# Substitutions in a nanobody directed at a bacterial acyl-CoA thioesterase

The target was a bacterial acyl-CoA thioesterase, an enzyme that hydrolyzes acyl-CoA thioesters. The site comprised two helical segments and nearby loops, where hydrophobic and charged side chains lay close together.

Target sequence: MSENISFETTIRVRYCEVDKMGVLHHSRYLAYFEIGRTEFLRTSGFSYREFEDARLYLVIVKVSCNYKYPIRYDDVVRVITTLKRMTPAKIEHTYEIWNEDKSILHAAGESTLACVDDTGTLQRIPDFLLNLSYPSPPKSGGD

Starting nanobody: QVQLQESGGGLVQAGGSLRLSCAASGNEYYLKLMGWYRQAPGKEREFVAAIFSSGKAYYADSVKGRFTISRDNAKNTVYLQMNSLKPEDTAVYYCASGSGTYWGQGTQVTVSS

Modelled complex:
């Protein structure tokens, strides 16, 4: 079986993302997932702008998030995005959002993407995406 | 609609080089992403390389470092420079546009040992 590959994104929670109690709004977790998966794909040299200029779009079909512990203003979190499966029909990722030292799992989730054209018609995921090469995951030491 | 015509195939010795061309015409929307594929007898078609109109290119691992895809946007022509050819590169090579919406008729590449 192919081993899954993962990518880590570090995010500092901003004031505009929290409620008056300093707690990250539930919708922002999905935005953090998006940051994780888009930055992950960029490590292969992928360009969203060029893909979309060719009138191809990767769109969410399904997303889920299980919220375990609140995230607060000025926390530093680590979003670990894992490529679960990629086929001509769909791209599936899983997500974990950890605190900075990875002692607390704040949230976990999944997403499914499909490829559509500018009319919304389903397209096969282009084969170059199935063949992307990813560099080694970023190291977290000494930061 | 799009029309694609490959050329440049032939017989070459292992270690040799060959350059394929794909002349494209039609709806420019489908020409912004172009690619090369190949199919050996008895095998499924496999991805070789793709290129956007910007020049950004992608390669299958099996050809990375040996093949170079390029394009001339003024001529709507995509090229595949194939160096260090191996017998396992023997296949019919196809040009394709978009996400695989349009295909050329193919050009045979045979690499002899």
């Amino acid at each position: 079986m192919s081993e899954n590959i993962s990518f880590e994104t570090t995010i500092r929670v901003r004031y505009c993302e929290v409620d008056k109690m300093g707690v990250l709004h539930h919708s922002r977790y999905l935005a953090y997932f998006e940051i994780g998966r888009t930055e992950f794909l960029r490590t292969s040299g992928f360009s969203y702008r060029e893909f979309e200029d060719a009138r191809l779009y990767l769109v969410i079909v399904k997303v889920s998030c299980n919220y375990k512990y609140p995230i607060r203003y000025d926390d530093v979190v680590r979003v670990i995005t894992t490529l679960k499966r990629m086929t001509p029909a769909k791209i599936e990722h899983t997500y974990e959002i950890w605190n900075e030292d990875k002692s607390i799992l704040h949230a976990a989730g999944e997403s499914t993407l499909a490829c559509v054209d500018d009319t919304g018609t389903l397209q096969r995921i282009p084969d170059f995406l199935l063949n992307l090469s990813y560099p080694s995951p970023p190291k977290s030491g000494g930061d | 609609q799009v029309q694609l015509q490959e050329s440049g195939g032939g017989l070459v010795q292992a270690g040799g080089s060959l350059r394929l061309s794909c002349a494209a015409s039609g709806n420019e929307y489908y020409l912004k992403l172009m690619g090369w594929y190949r199919q050996a007898p008895g095998k499924e078609r496999e991805f070789v390389a793709a290129i956007f109109s910007s020049g950004k290119a992608y390669y299958a691992d099996s050809v990375k470092g040996r093949f170079t895809i390029s394009r001339d946007n003024a001529k709507n022509t995509v090229y595949l420079q194939m160096n260090s050819l191996k017998p396992e590169d023997t296949a019919v090579y196809y040009c394709a546009s978009g996400s695989g919406t349009y295909w050329g008729q193919g050009t045979q590449v045979t690499v002899s040992s």

Residues are numbered sequentially along each chain, not by an antibody scheme. Nothing here was measured; all structures and outcomes were computed.

At the start, the binder's CDR1 lay against target residues Asp53 to Arg55 and Phe128, CDR2 spanned both helices, and CDR3 reached target Gln123. Binder framework residues Tyr37, Phe47 and Lys64 met the target stretch from Asp127 to Ser133. Each variant was built on, and compared with, the best design so far, called the incumbent.

## Y58I

Y58I made predicted binding stronger. In CDR2, Tyr58 had rested against target Phe128 and Leu132. Isoleucine kept Phe128 and exchanged Leu132 for target Phe46 and Asn131. Binder Phe52 and Lys56 also reached Phe46, and Lys56 formed a salt bridge with target Glu50.

The smaller, branched side chain may have let CDR2 settle onto the hydrophobic patch, outweighing the loss of a salt bridge to target Asp53 and a hydrogen bond to target Asp127. This variant became the incumbent.

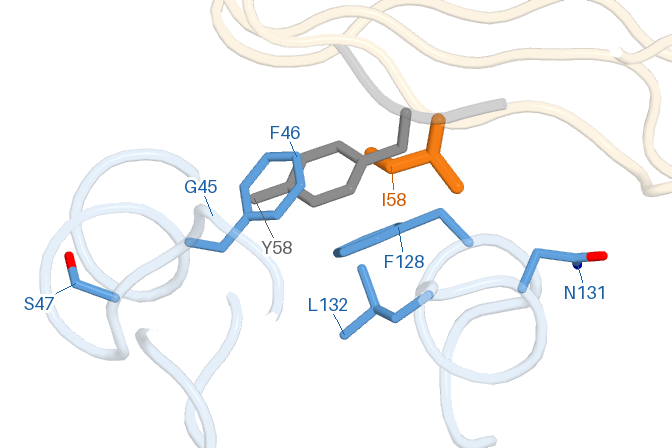
Y58I, with the old side chain gray, the new one orange, and target residues including Phe46, Phe128, Asn131 and Leu132 blue. Each close-up shows one of several predicted models, with close polar atoms joined by dashes; only those that persist from model to model count as bonds in the text.

## L33F

As for L33F, the binder ended up binding far worse in the model. Leu33 in CDR1 had touched target Phe128, and phenylalanine added target Ala54 and Leu56. However, binder Lys32, Tyr37 and Ser99 lost their packing against target Ala54, Asp127 and Pro126, respectively. The ring may have gained its contacts by displacing its neighbors. Leu33 was retained.

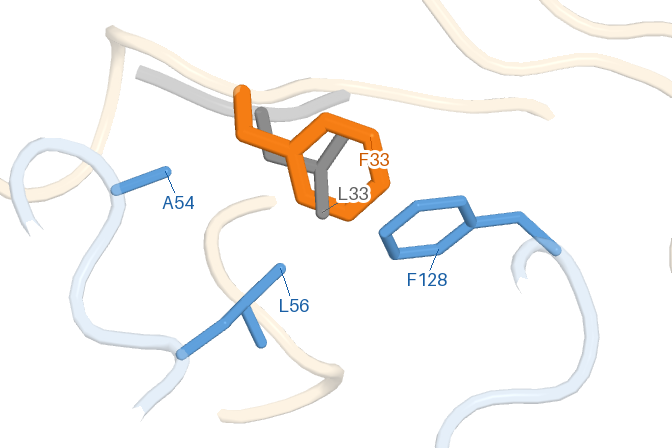
L33F beside target Ala54, Leu56 and Phe128.

## F52Y

For the F52Y variant, predicted binding deteriorated sharply. Phe52 in CDR2 had sat among target Phe46, Phe51, Ala54 and Phe128. With tyrosine, the binder could not be placed reliably, so no new contacts could be assigned. One plausible cause was the cost of burying a hydroxyl among nonpolar groups. Phe52 stayed.

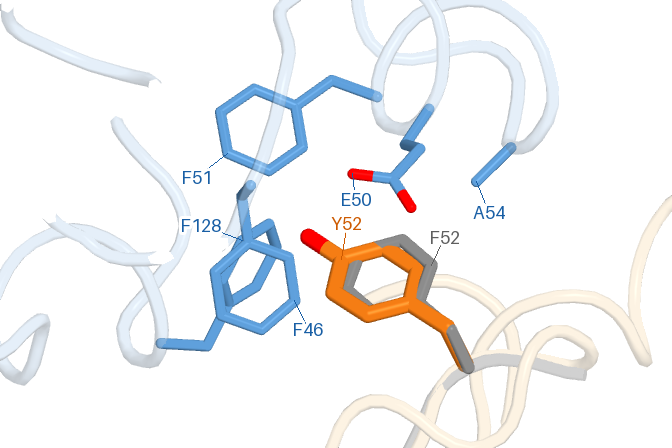
F52Y laid onto the earlier design's pose, with target Phe46, Glu50, Phe51, Ala54 and Phe128.

## Y30R

The computed outcome of Y30R was a more stable complex. Neither tyrosine nor arginine made a persistent target contact from this CDR1 position. Elsewhere, binder Tyr37 regained its hydrogen bond to target Asp127 and binder Ile58 reached target Leu132, while binder Phe52 lost target Ala54. A positive charge may have suited the nearby acidic loop, but the contacts did not directly explain the gain. Y30R was carried forward.

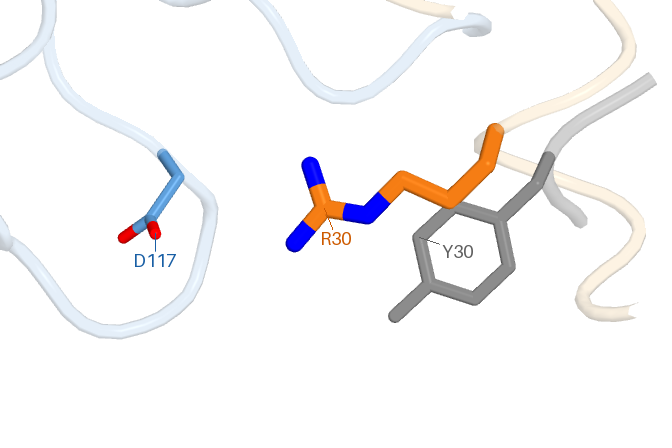
Y30R with target Asp117.

## F52M/S99Y

Against the incumbent, F52M/S99Y was predicted to be far worse. Met52 kept target Phe46 and Phe128 but traded Phe51 for Glu50. In CDR3, Ser99 had touched only target Pro126; tyrosine added Arg55, Leu56, Asp117 and Gln123, with a hydrogen bond to the Arg55 backbone. Losing the ring at binder position 52 may have outweighed these additions, but neither substitution was tested alone. Both were discarded.

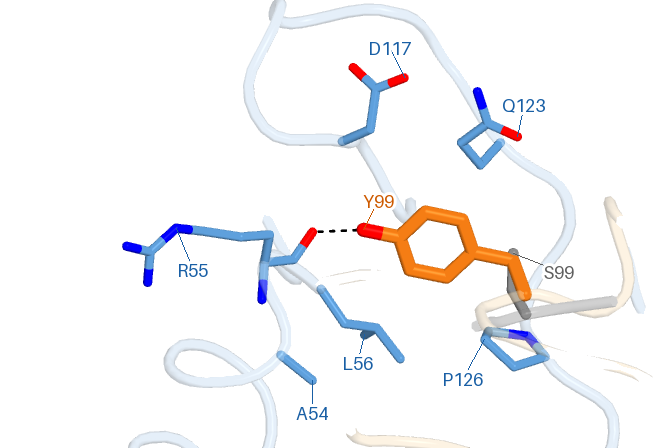
S99Y with target Arg55, Leu56, Asp117, Gln123 and Pro126.

## F52L

F52L seemed to hurt modelled binding. Like methionine, leucine contacted target Phe46, Glu50 and Phe128 but missed Phe51. Binder Ala50 gained target Phe128 while binder Phe47 lost it, and binder Ile58 lost target Phe46. Hydrophobicity alone was apparently insufficient among these aromatic residues, where a flat ring probably fitted better. The incumbent stood.

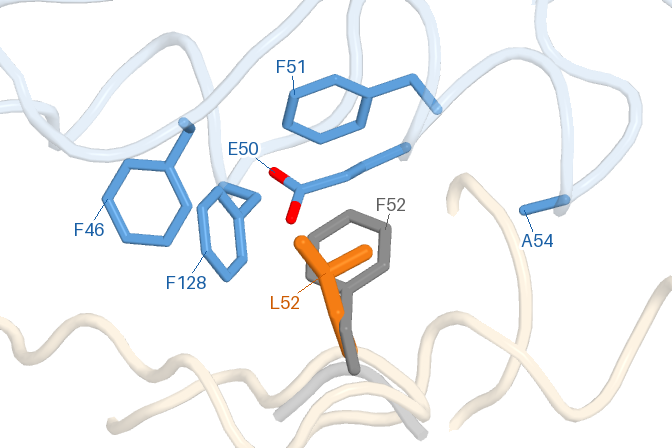
F52L among target Phe46, Glu50, Phe51, Ala54 and Phe128.

## Y29D

Y29D made little difference to predicted binding. Tyr29 in CDR1 had packed against target Arg55 and hydrogen-bonded to it. Aspartate kept the packing and formed a salt bridge instead, while binder Phe52 regained target Ala54. One polar interaction had apparently replaced another of similar worth, and the variant was not adopted.

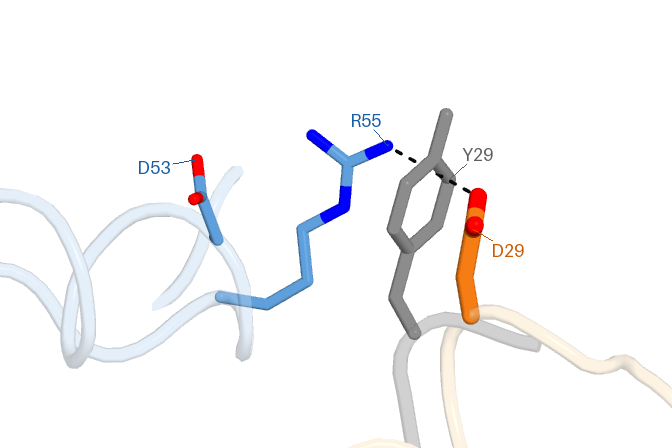
Y29D near target Asp53 and Arg55.

## I58F

With I58F, the binder ended up with weaker predicted binding. Phenylalanine preserved the isoleucine's contacts with target Phe46, Phe128 and Leu132 but lost Asn131. Binder Phe52 also exchanged target Phe46 for Glu50, suggesting that a ring at position 58 disturbed its neighbor. A new salt bridge between binder Arg30 and target Asp117 evidently did not compensate, and Ile58 was kept.

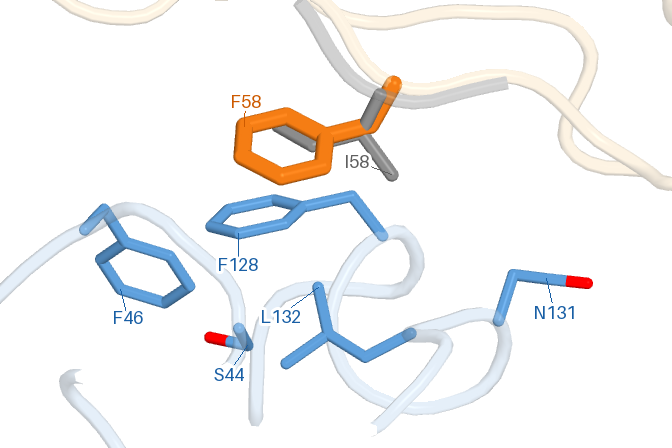
I58F with target Phe46, Phe128, Asn131 and Leu132.

## Y29D/G98Y

For the Y29D/G98Y variant, binding was predicted to improve. Gly98 in CDR3 had made no lasting contact, whereas tyrosine lay against target Arg55, Leu56 and Asp117 and hydrogen-bonded to the Arg55 backbone. Binder Asp29 again formed a salt bridge with Arg55. Like charges also came together: binder Asp29 with target Asp118, and binder Lys32 with target Arg55.

Because Y29D alone had been neutral on the same incumbent, the gain most likely came from Tyr98 covering additional surface, although cooperation between the two was not excluded. Both were carried forward.

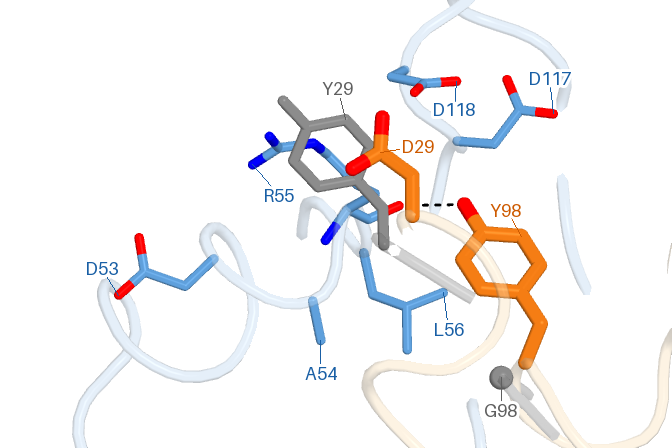
Y29D/G98Y with target Asp53, Ala54, Arg55, Leu56, Asp117 and Asp118.

## I58Y/S99V

I58Y/S99V greatly destabilized the modelled complex. Restoring Tyr58 gave up target Phe46 and Asn131 for Leu132. Val99 contacted target Arg55 and Leu56 in place of Pro126, while binder Tyr98 lost both its packing and its hydrogen bond with Arg55. The earlier Y58I result suggested that the reversal was costly, and valine may also have competed with Tyr98 for space. Their shares could not be separated, and neither was kept.

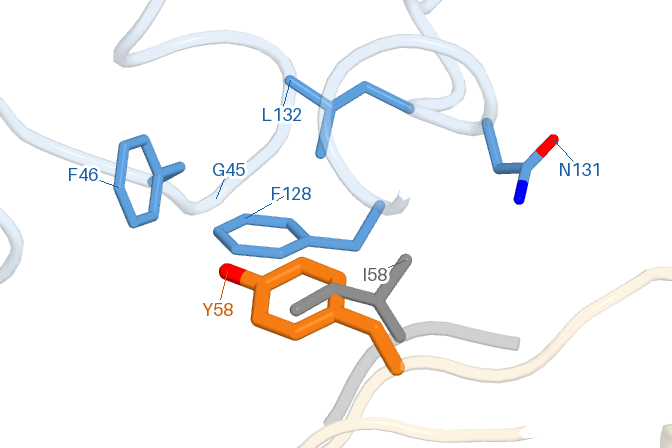
I58Y with target Gly45, Phe46, Phe128, Asn131 and Leu132.

## L33I

Compared with the incumbent, L33I was about equivalent in predicted binding. Isoleucine preserved the contact with target Phe128 and added Ala54, with no changes elsewhere. The position apparently tolerated different branching at the same volume, but the extra contact brought no clear benefit. Leu33 remained.

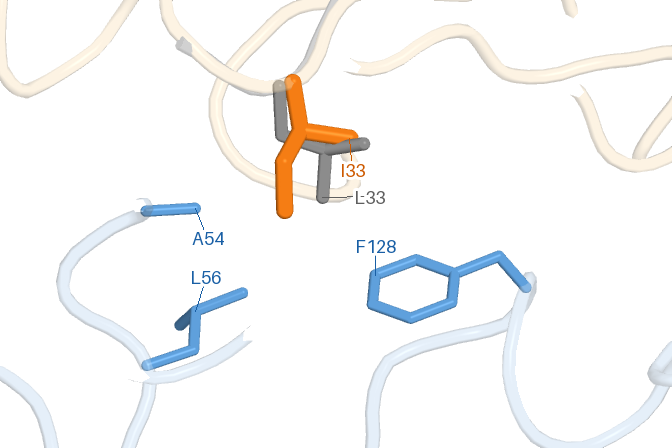
L33I beside target Ala54, Leu56 and Phe128.

## K32Y

K32Y appeared to impair computed binding. In CDR1, tyrosine touched target Ala54 as lysine had, and it removed the positive charge near target Arg55. Relieving that repulsion might have been expected to help, so the contacts left the result unexplained. Lys32 was retained.

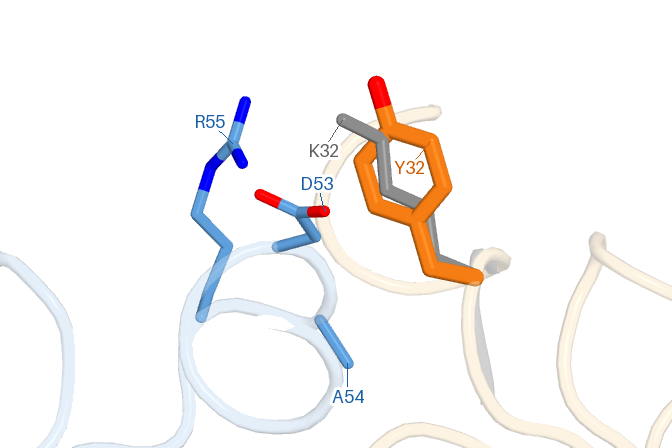
K32Y near target Asp53, Ala54 and Arg55.

## F52L/S99R

F52L/S99R made predicted binding much weaker. Leu52 lost target Phe51 and Ala54. Arg99 kept target Pro126, added Leu56 and Asp117, and hydrogen-bonded to the Arg55 backbone, while binder Tyr98 lost its own bond to that backbone. F52L had already been unfavorable alone and probably contributed; the arginine may merely have taken over an existing interaction. The pair was discarded.

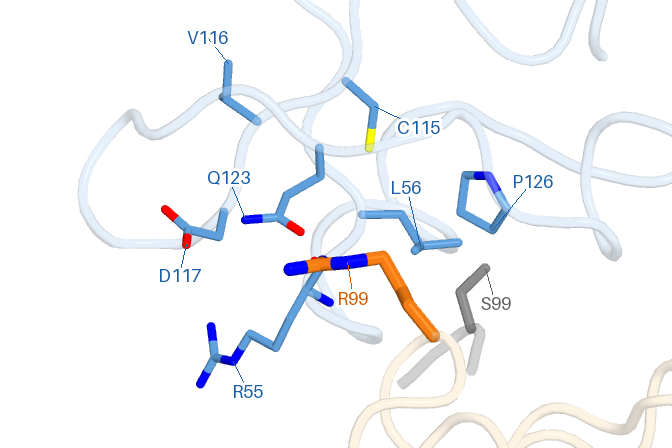
S99R with target Arg55, Leu56, Asp117, Gln123 and Pro126.

## A57N

As for A57N, the binder was predicted to bind about as well as before. Alanine and asparagine both only grazed target Phe46 from this CDR2 position, which probably explained why added size and polarity mattered little. The incumbent was unchanged.

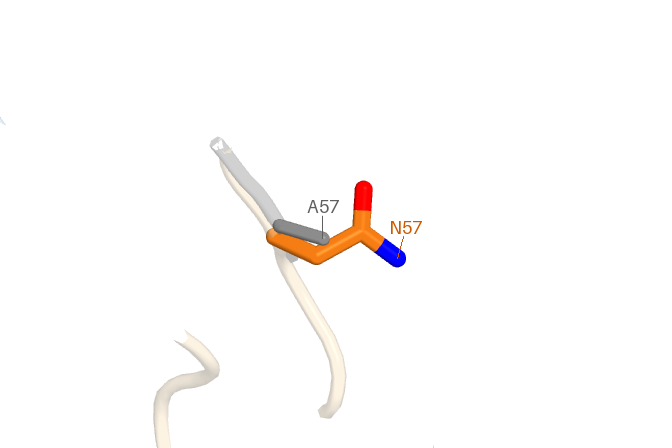
A57N, with no target residue close enough to be drawn.

## L33R

For the L33R variant, expected binding deteriorated severely. The nanobody adopted a different pose, in which Arg33 had left target Phe128, formed a salt bridge with target Glu52 and lay against target Tyr57. The original hydrophobic setting probably could not accommodate a long, charged side chain. Leu33 was kept.

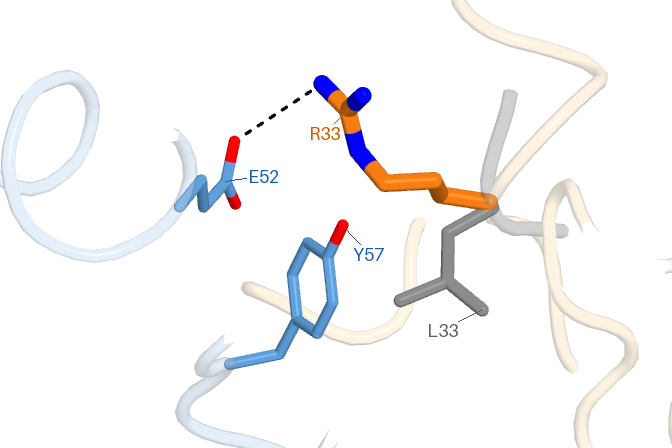
L33R, with the old binder laid onto the new pose, beside target Glu52 and Tyr57.

## K32W

The predicted outcome of K32W was a far less stable complex. Tryptophan kept target Ala54 and added Asp53, and the like-charge pairings at binder positions 29 and 32 disappeared. However, binder Tyr37 lost its hydrogen bond to target Asp127. The bulky indole may have shifted the binder enough to disturb that bond. The variant was not adopted.

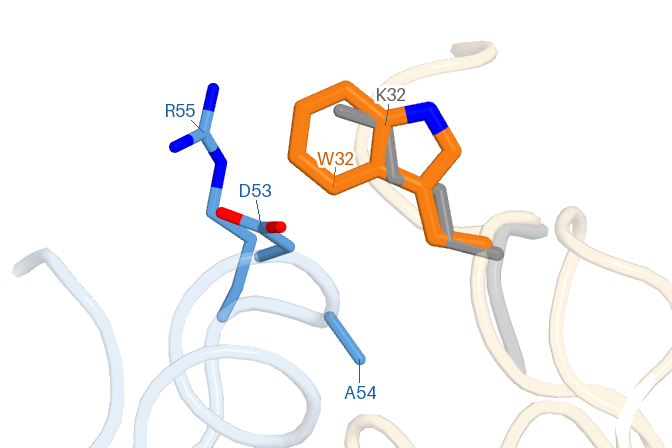
K32W near target Asp53, Ala54 and Arg55.

## The final design: Y29D/Y30R/Y58I/G98Y

The best design overall carried Y29D/Y30R/Y58I/G98Y and was predicted to bind far better than the starting nanobody. Its interface was modelled with confidence and included a salt bridge between binder Arg30 and target Asp118.

Final sequence: QVQLQESGGGLVQAGGSLRLSCAASGNEDRLKLMGWYRQAPGKEREFVAAIFSSGKAIYADSVKGRFTISRDNAKNTVYLQMNSLKPEDTAVYYCASYSGTYWGQGTQVTVSS

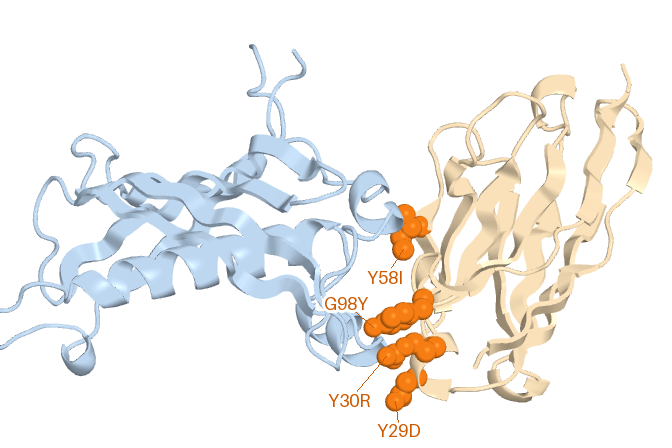
The final complex, with the target pale blue, the binder pale orange, and the Y29D/Y30R/Y58I/G98Y side chains as orange spheres.

## What the target favored

The predictions favored closely fitted hydrophobic side chains over target Phe46, Phe51 and Phe128. On the binder, this meant phenylalanine at 52, isoleucine rather than a ring at 58, and leucine or isoleucine at 33. Binder Tyr37, Phe47, Lys56 and Lys64 supplied surrounding contacts but were never varied.

Around target Arg55, Leu56, Asp117 and Asp118, the predictions favored binder Tyr98 and Arg30, with tyrosine or aspartate at 29 to engage Arg55. Binder position 57 accepted either alanine or asparagine.

The binder substitutions to avoid were tyrosine or leucine at 52, phenylalanine or arginine at 33, and aromatic replacements for Lys32. Every variant that replaced Ser99 fared far worse, although each carried a second substitution, so the case for serine remained uncertain. New contacts alone did not ensure stronger predicted binding, particularly when established ones were lost.